Mutating a nanobody against 6-carboxy-5,6,7,8-tetrahydropterin synthase

The target, 6-carboxy-5,6,7,8-tetrahydropterin synthase from Planctomycetota: MLVVVYQLSVKTSFSAAHALVLSGKREQVHGHDWHLTVLVEGAVLDEDGLLCDFHALESLVDRIVAPFRNADLNAAEAFSGRNPSAENVVEFIGRALVLELPAEIRLARISVTEAPGCVAHWIPDHADERIIP

The starting nanobody, numbered sequentially along the chain: QVQLVESGGGLVQAGGSLRLSCAASGYTDSISIMGWYRQAPGKERELVAGIGSIFDRTYYADSVKGRFTISRDNAKNTVYLQMNSLKPEDTAVYYCAAQGFSSTSPSYWGQGTQVTVSS

The two are predicted to dock like this:
């Protein structure tokens, strides 16, 4: 039996600075715009024909990234003890989304562009995303 | 800062019901997940139930599924735990907890309310 899967995406951006430690050396702090794309999917529509409310999804994303806006990511608790690389940033945001998304909706992929043409993707391993510590 | 105040604990016979309430105040827009943990004497604090702030996504420990229901009243910034079919092993101090959107664990805790289930 074929299952119809709907996908929705939302995009947002935030300005943030970071400095990476590379080969034991900390680079200078630099800022740029981070462009985030969130792709969710599911098979079940509600009575109004919606997979989910786009405004609710946008609100969730905005609240997750709010502490990063106009901030130094190296100072964020989320990146204590590790580089705020594009990979680590996109994974953190993705894991936070998975905790809040409705059970019938899954995060298919989340992507962040740190620079033009440079995109980091995170595709969740759904075996681990349901744990609340 | 966020402050959490629990209420509704007490003594109840096995098979009975209780409803716990947790009122949140302060910067409540920062809360991603609110919920309940419990701690029995000599045991570690464990998650009982949680609810997300945007989609009302719910989580339950396996030991309480089907018996406990978590719910939210957004107008009152209050989360409720309806506990039905209570068992003696549900006896514990129940703590309300809240977790921010950028956190992996609760940052705010209530003072706790005792629930005692007699056989």
């Amino acid at each position: 039996m074929l299952v119809v899967v709907y996908q929705l995406s939302v995009k947002t951006s935030f300005s943030a600075a970071h400095a990476l430690v590379l080969s034991g050396k900390r680079e200078q702090v630099h800022g740029h715009d981070w462009h985030l794309t969130v792709l969710v999917e599911g098979a079940v529509l509600d009575e109004d024909g919606l997979l989910c409310d786009f405004h609710a999804l946008e609100s969730l994303v905005d609240r997750i990234v709010a502490p990063f806006r106009n901030a130094d990511l190296n100072a964020a608790e989320a990146f204590s003890g590790r580089n705020p690389s594009a990979e680590n940033v996109v994974e953190f945001i993705g894991r936070a989304l998975v905790l809040e998304l409705p059970a019938e909706i899954r995060l298919a992929r989340i992507s962040v562009t740190e620079a033009p043409g440079c995109v980091a993707h995170w595709i969740p391993d759904h075996a681990d995303e349901r744990i609340i510590p | 800062q966020v402050q959490l105040v629990e209420s509704g604990g007490g003594l109840v016979q096995a098979g009975g019901s209780l409803r716990l309430s947790c009122a949140a105040s302060g910067y409540t827009d920062s809360i991603s997940i609110m919920g309940w943990y419990r701690q029995a004497p000599g045991k570690e604090r464990e998650l009982v139930a949680g609810i997300g702030s945007i989609f009302d996504r719910t989580y339950y420990a396996d030991s309480v599924k089907g018996r406990f229901t978590i719910s939210r009243d957004n107008a009152k910034n209050t989360v409720y735990l309806q506990m039905n079919s209570l068992k003696p092993e549900d006896t514990a101090v129940y703590y309300c907890a809240a977790q921010g959107f950028s956190s992996t664990s609760p940052s705010y805790w209530g003072q706790g309310t005792q629930v005692t289930v007699s056989s």

Every structure and every effect on binding described here is computed, and none has been measured.

Round 1. What does F101Y, in the binder's CDR3, do to the starting design?

Result: It is predicted to strengthen binding. Phe101 lies against the target's Leu60, Arg63 and Ile64. Tyrosine keeps those contacts and adds a hydrogen bond to the target's Glu100, so the gain plausibly comes from giving a well-placed ring a polar tip. Among smaller shifts, binder Asp29 trades a backbone hydrogen bond with Arg63 for a salt bridge. This variant becomes the reference, the best design so far, on which further mutations are made and judged.

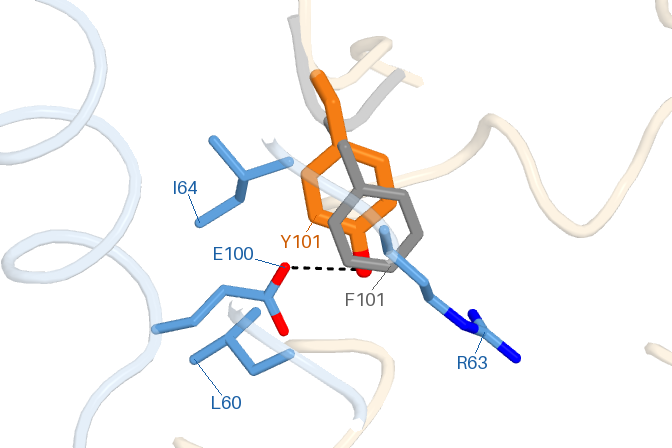
F101Y beside target Leu60, Arg63, Ile64 and Glu100, with the old side chain gray, the new one orange and target residues blue. Throughout, dashed lines are the polar contacts of just the one model drawn; a bond that most other predictions lack is treated as absent in the text.

Round 2. How does the reference respond to S53T in CDR2?

Result: The mutation is predicted to weaken binding and is dropped. Binder Ser53 hydrogen-bonds to the target's Glu100 through both backbone and side chain, whereas threonine keeps only the backbone bond. It still has a hydroxyl, but its extra methyl may stop that group from facing the carboxylate.

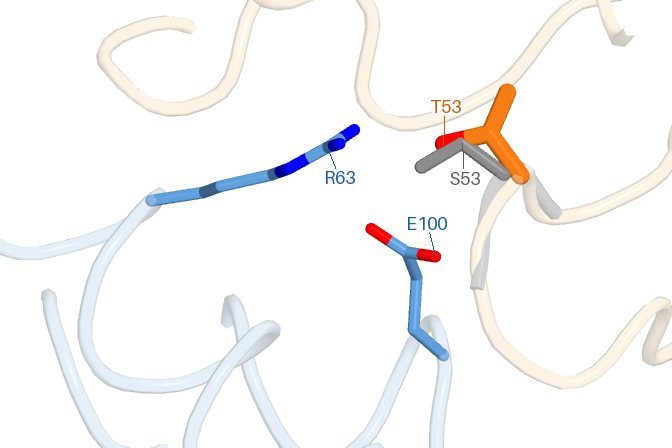
S53T with target Arg63 and Glu100.

Round 3. What happens with I54V, also in CDR2?

Result: Predicted binding is about the same, so the reference stands. Like isoleucine, valine rests against the target's Ala56, Leu60 and Arg63 and makes a backbone hydrogen bond to Glu100. The carbon it lacks appears dispensable.

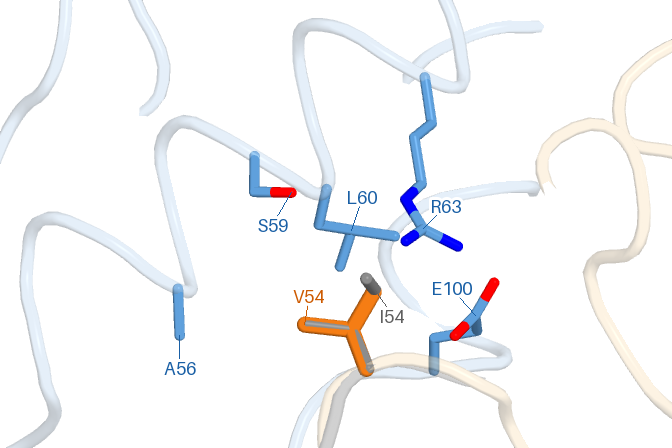
I54V with target Ala56, Ser59, Leu60, Arg63 and Glu100.

Round 4. What is the effect of S102R in CDR3?

Result: Binding is predicted to weaken sharply, and the mutation is discarded. Binder Ser102 only grazes the target's Glu77, Ala78 and Phe92. With arginine the complex cannot be modelled reliably, leaving no new contacts to interpret. A salt bridge to Glu77 might seem within reach, but there may be too little room for so long a side chain.

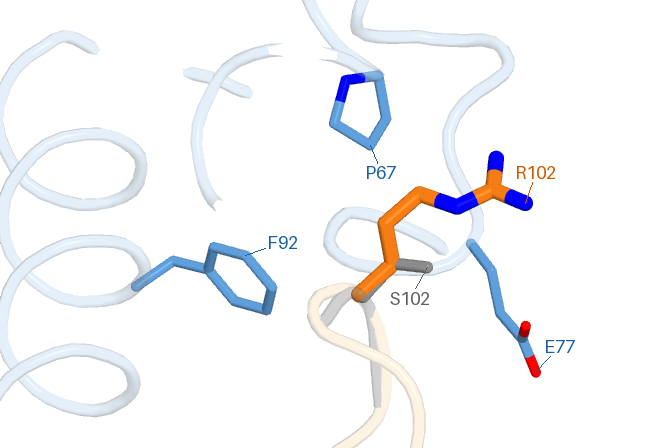
S102R with target Pro67, Glu77 and Phe92.

Round 5. How does T104L, further along CDR3, fare?

Result: It is predicted to strengthen binding greatly and joins F101Y in the reference. Binder Thr104 merely brushes the target's Pro133, while leucine settles against Phe92, Arg95 and Ala96 on a target helix. An aromatic ring, a methyl group and the aliphatic stem of an arginine make good surroundings for a hydrophobic side chain, and covering them probably explains the gain. Binder Ser102 also picks up a hydrogen bond between its backbone and that of target Ala78.

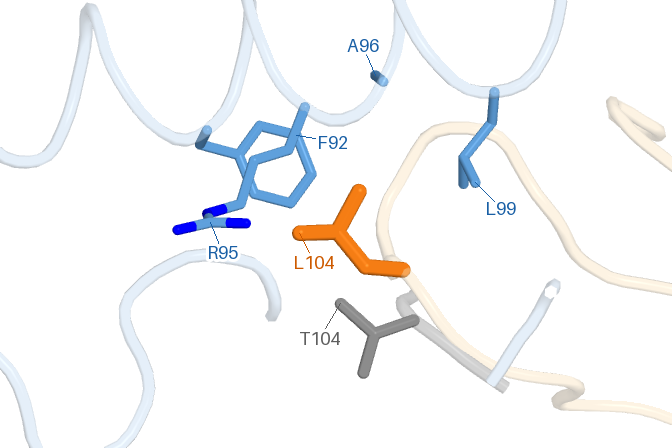
T104L with target Phe92, Arg95, Ala96 and Leu99.

Round 6. What follows from Y101Q in CDR3?

Result: Weaker binding is predicted, so tyrosine stays. Binder Tyr101 leans on the target's Arg63 and Ile64 and hydrogen-bonds to Glu100. Glutamine instead bonds to the backbone of Arg63 and touches Pro67, while binder Ser32 and Ile54 also lose their hydrogen bonds to Glu100. A flexible amide seems a poor substitute for a broad ring here.

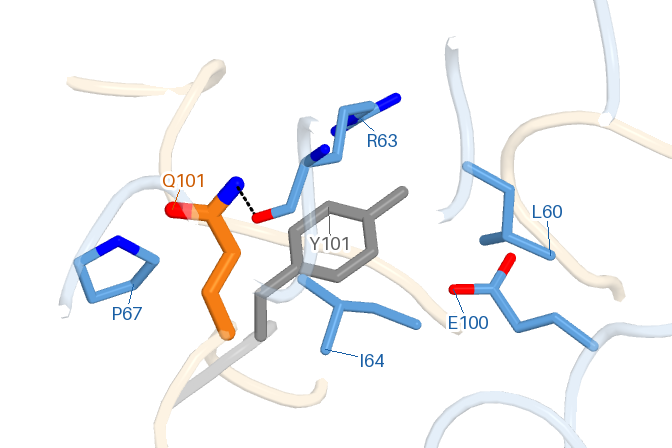
Y101Q with target Leu60, Arg63, Ile64, Pro67 and Glu100.

Round 7. What does P106S do in CDR3?

Result: This mutation is predicted to weaken binding and is not kept. Binder Pro106 has no lasting contact with the target, and serine only skims the target's Ile132 and Pro133. The contacts do not explain the loss, though proline's rigidity may help hold the loop in shape.

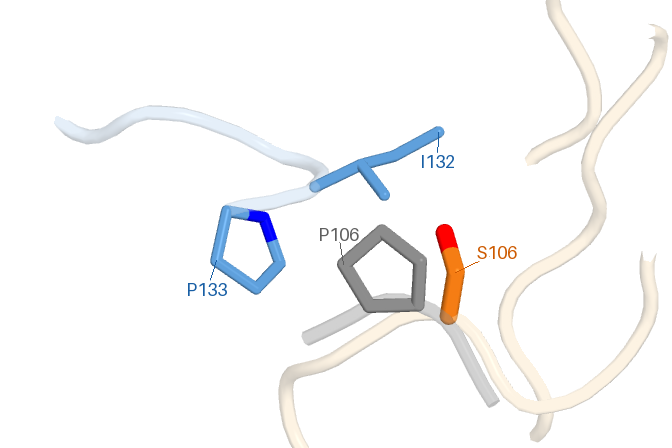
P106S with target Ile132 and Pro133.

Round 8. What comes of D29S/S53T/Q99H/L104S, which spans all three CDRs?

Result: The set is predicted to weaken binding severely and is rejected. No dependable arrangement of the complex emerges. In the reference, binder Asp29 and Gln99 only lightly touch target Arg63 and Leu99, respectively. The likelier culprits are S53T, already unfavorable alone, and L104S, which removes the hydrophobic side chain from target Phe92, Arg95 and Ala96, but the blame cannot be apportioned.

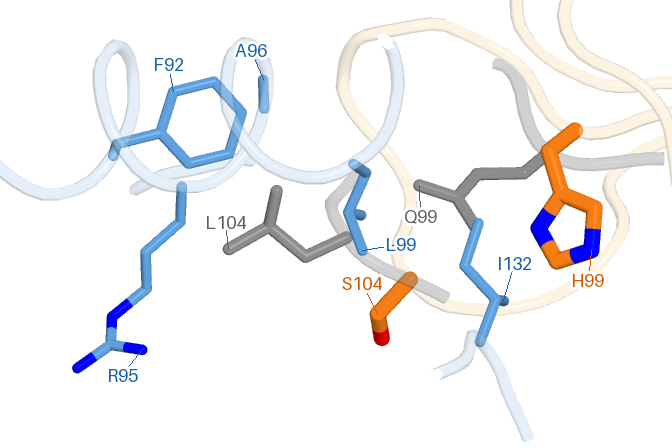
L104S and Q99H with target Phe92, Arg95, Ala96, Leu99 and Ile132.

Round 9. How does G52Y in CDR2 affect the design?

Result: Much weaker binding is predicted, and glycine is retained. Binder Gly52 sits just within reach of the target's Glu100, and with tyrosine there the binder's placement becomes uncertain. A large ring may crowd this spot or distort the loop that carries Ser53.

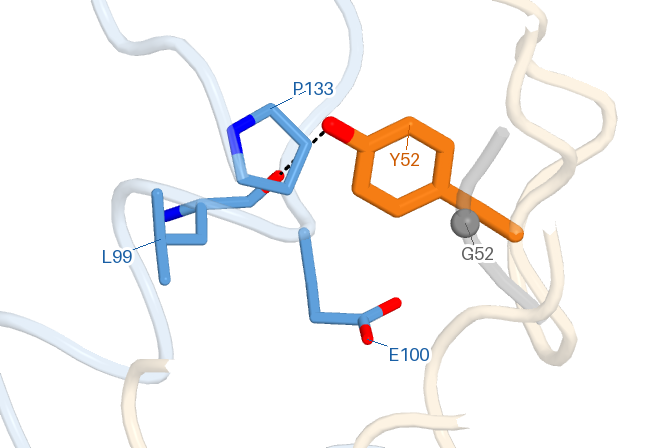
G52Y with target Leu99, Glu100 and Pro133.

Round 10. What does I54V in CDR2 do now that the reference includes Leu104?

Result: Again the predicted binding is essentially unchanged, and the reference stays. Valine preserves the contacts with target Ala56, Leu60 and Arg63 and the backbone bond to Glu100. Binder Arg57 slips off Glu100 at no evident cost.

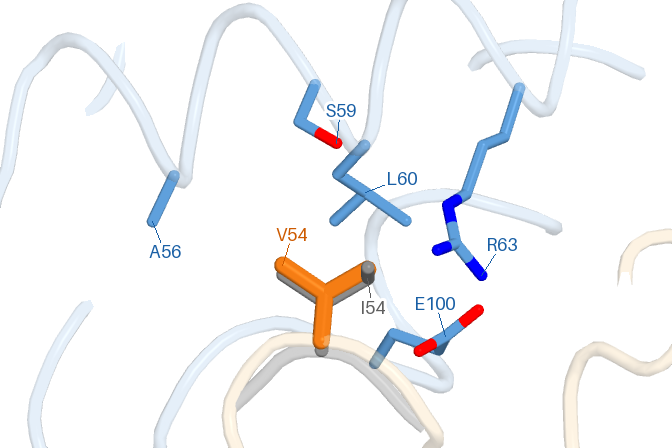
I54V with target Ala56, Ser59, Leu60, Arg63 and Glu100.

Round 11. What is the effect of I33M/S53D/F55L/L104E, with changes in each CDR?

Result: Together they are predicted to weaken binding drastically, and none is kept. The model finds no trustworthy complex, so any explanation rests on the old contacts. S53D brings a negative charge to the target's acidic Glu100, and L104E puts one where leucine covered Phe92 and Ala96. F55L removes a ring from among target Ala56, Leu57, Leu60, Leu101 and Pro102, while I33M alters the contact with target Leu99 and Ile132. Any of these could contribute.

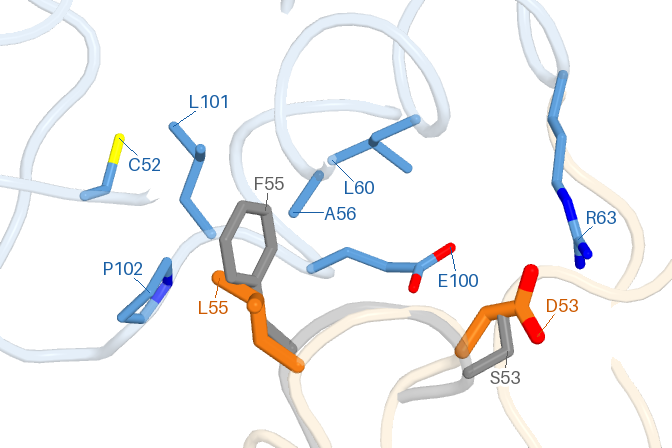
F55L and S53D, overlaid on the reference pose, with target Cys52, Ala56, Leu60, Arg63, Glu100, Leu101 and Pro102.

Round 12. What happens with I33V in CDR1?

Result: The prediction shows little change in binding, and isoleucine remains. Binder Ile33 nestles against the target's Leu99 and Ile132, whereas the shorter valine makes only glancing contact with Glu100 and Ile132. Close packing at this position seems to matter little.

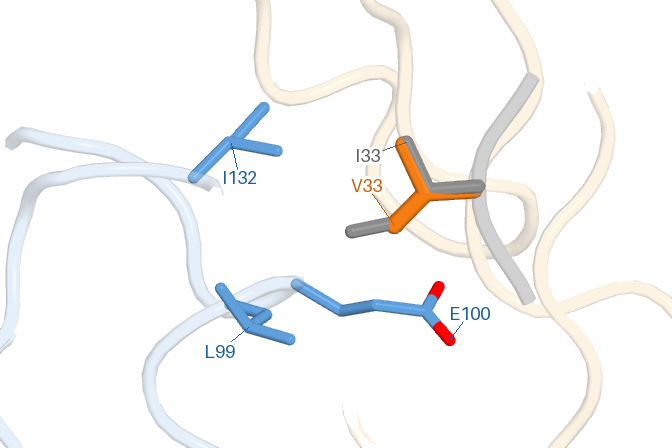
I33V with target Leu99, Glu100 and Ile132.

Round 13. How does I54V/R57K/T58L/Q99K, in CDR2 and CDR3, compare with the reference?

Result: The combination is predicted to strengthen binding, and all four mutations enter the reference. Binder Arg57 hydrogen-bonds to the backbone of target Leu101. Lysine gives up contact with target Pro102 and Ala103 but bonds to the backbone of both Val98 and Leu101, at a helix end where exposed carbonyls suit a positive group. Binder Lys99 lies against target Leu99, which glutamine hardly reached.

Binder Val54 keeps its packing but loses its backbone bond to target Glu100, and position 58 makes no consistent contact before or after. Binder Tyr101 switches its hydrogen bond from Glu100 to target Arg63. Since I54V was neutral alone, the lysines are plausible contributors, but neither is tested by itself.

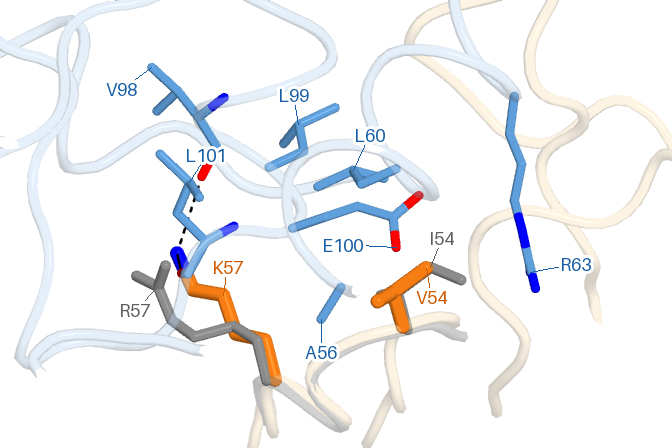
R57K and I54V with target Ala56, Leu60, Arg63, Val98, Leu99, Glu100 and Leu101.

Round 14. What does S53N/K57R/Y59L/Y101L do across CDR2 and CDR3?

Result: A large loss of binding is predicted, so the reference holds. Each mutation removes a hydrogen bond to the target. Binder Asn53 lacks serine's side-chain bond to Glu100, and Arg57 no longer bonds to the backbone of Val98. Binder Leu59 still touches Ile132 but cannot make tyrosine's bond to the backbone of Leu99. Binder Leu101 loses the bond to Arg63 and shifts from Ile64 toward Pro67. These losses probably add up, though their separate shares are unknown.

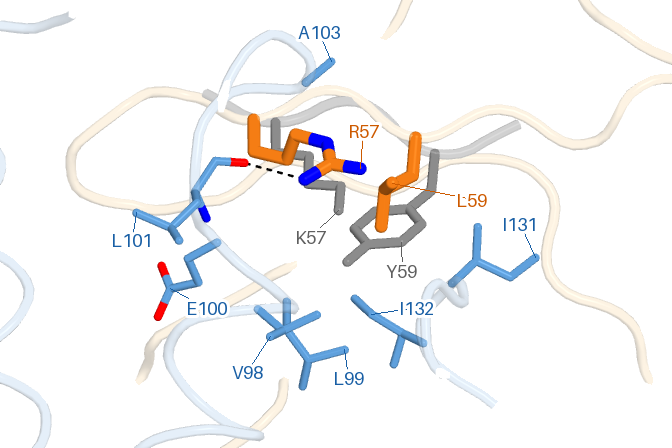
K57R and Y59L with target Val98, Leu99, Glu100, Leu101, Ala103, Ile131 and Ile132.

Round 15. What about Y101R in CDR3?

Result: Binding is predicted to weaken markedly, and the mutation is set aside. Binder Tyr101 hydrogen-bonds to the target's Arg63 and lies against it and Ile64. Arginine loses that bond and the Ile64 contact, and brings its positive charge close to Arg63. Repulsion probably compounds the loss of the ring. Binder Ser32 also lets go of target Glu100.

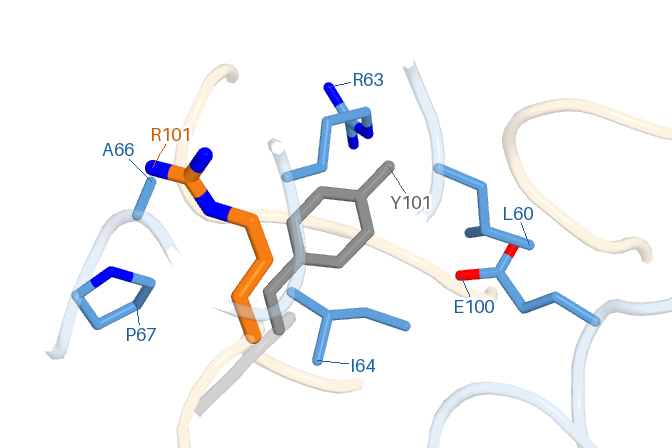
Y101R with target Leu60, Arg63, Ile64, Ala66, Pro67 and Glu100.

Round 16. How does the design respond to S105E in CDR3?

Result: Predicted binding stays roughly level, and serine is kept. Neither side chain engages the target consistently, so the added charge probably faces solvent.

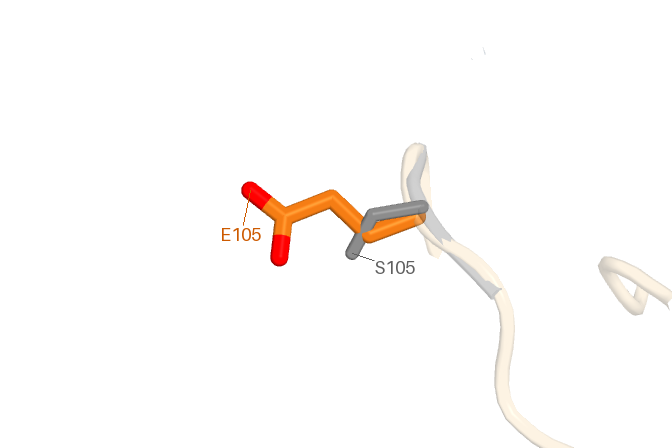
S105E, with no target residue near enough to be drawn.

Round 17. What comes of S32I/F55L/S103H/L104I, spread over the three CDRs?

Result: These mutations are predicted to weaken binding greatly and are discarded. The complex can no longer be modelled with confidence. S32I removes a hydroxyl that bonds to target Glu100, F55L shrinks a side chain with extensive hydrophobic contacts, and S103H adds bulk near target Glu77 and Phe92. L104I stays hydrophobic but changes the shape presented to Phe92, Arg95 and Ala96. No single cause can be isolated.

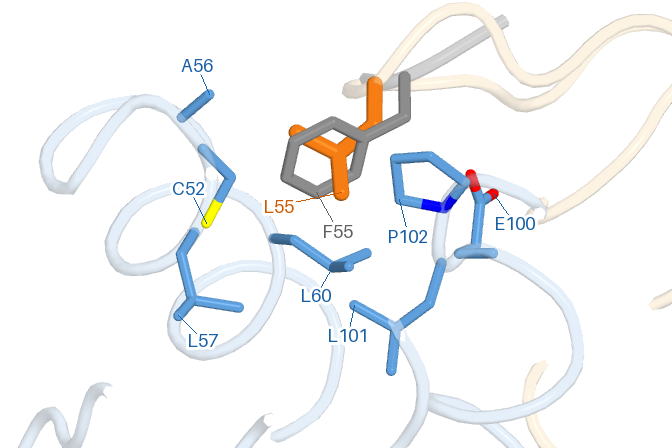
F55L with target Cys52, Ala56, Leu57, Leu60, Glu100, Leu101 and Pro102.

The best design is the reference from round 13, carrying I54V/R57K/T58L/Q99K/F101Y/T104L. It is predicted to bind far more strongly than the starting nanobody, and its interface is modelled with confidence.

Its sequence: QVQLVESGGGLVQAGGSLRLSCAASGYTDSISIMGWYRQAPGKERELVAGIGSVFDKLYYADSVKGRFTISRDNAKNTVYLQMNSLKPEDTAVYYCAAKGYSSLSPSYWGQGTQVTVSS

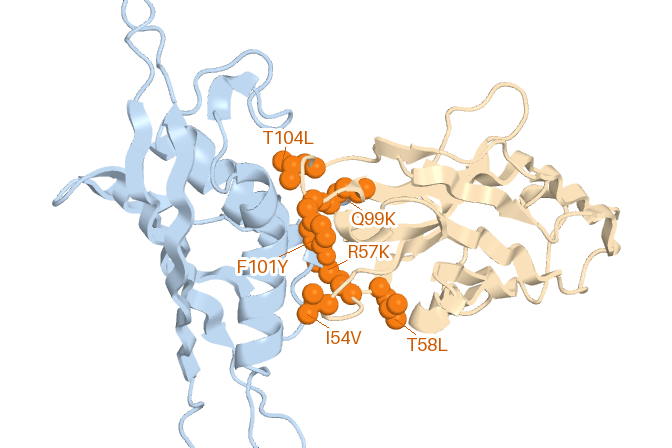
The whole final complex, with the target pale blue, the binder pale orange and side chains that differ from the start as orange spheres.

Against this target, the predictions favor hydrophobic side chains on the helical surfaces. Leucine at binder position 104, covering target Phe92, Arg95 and Ala96, gives the largest gain from a single mutation. Binder position 101 does best with tyrosine, which offers a ring to target Arg63 and Ile64 and a hydroxyl to a charged neighbor. Binder Phe55 covers the patch around target Leu57, Leu60 and Leu101, although it is only ever changed alongside other residues. Isoleucine and valine serve about equally at binder positions 33 and 54.

The favored polar contacts center on target Glu100 and the backbone around it. Binder Ser32 and Ser53 offer small hydroxyls to Glu100, Lys57 bonds to the backbone of target Val98 and Leu101, and Tyr59 to that of target Leu99. Of these, only Ser53 is tested alone.

The predictions argue against bulky replacements for binder Gly52 and Ser102, even a modest enlargement of Ser53, the loss of Pro106, and giving up the ring at binder position 101, especially for a positive charge beside target Arg63.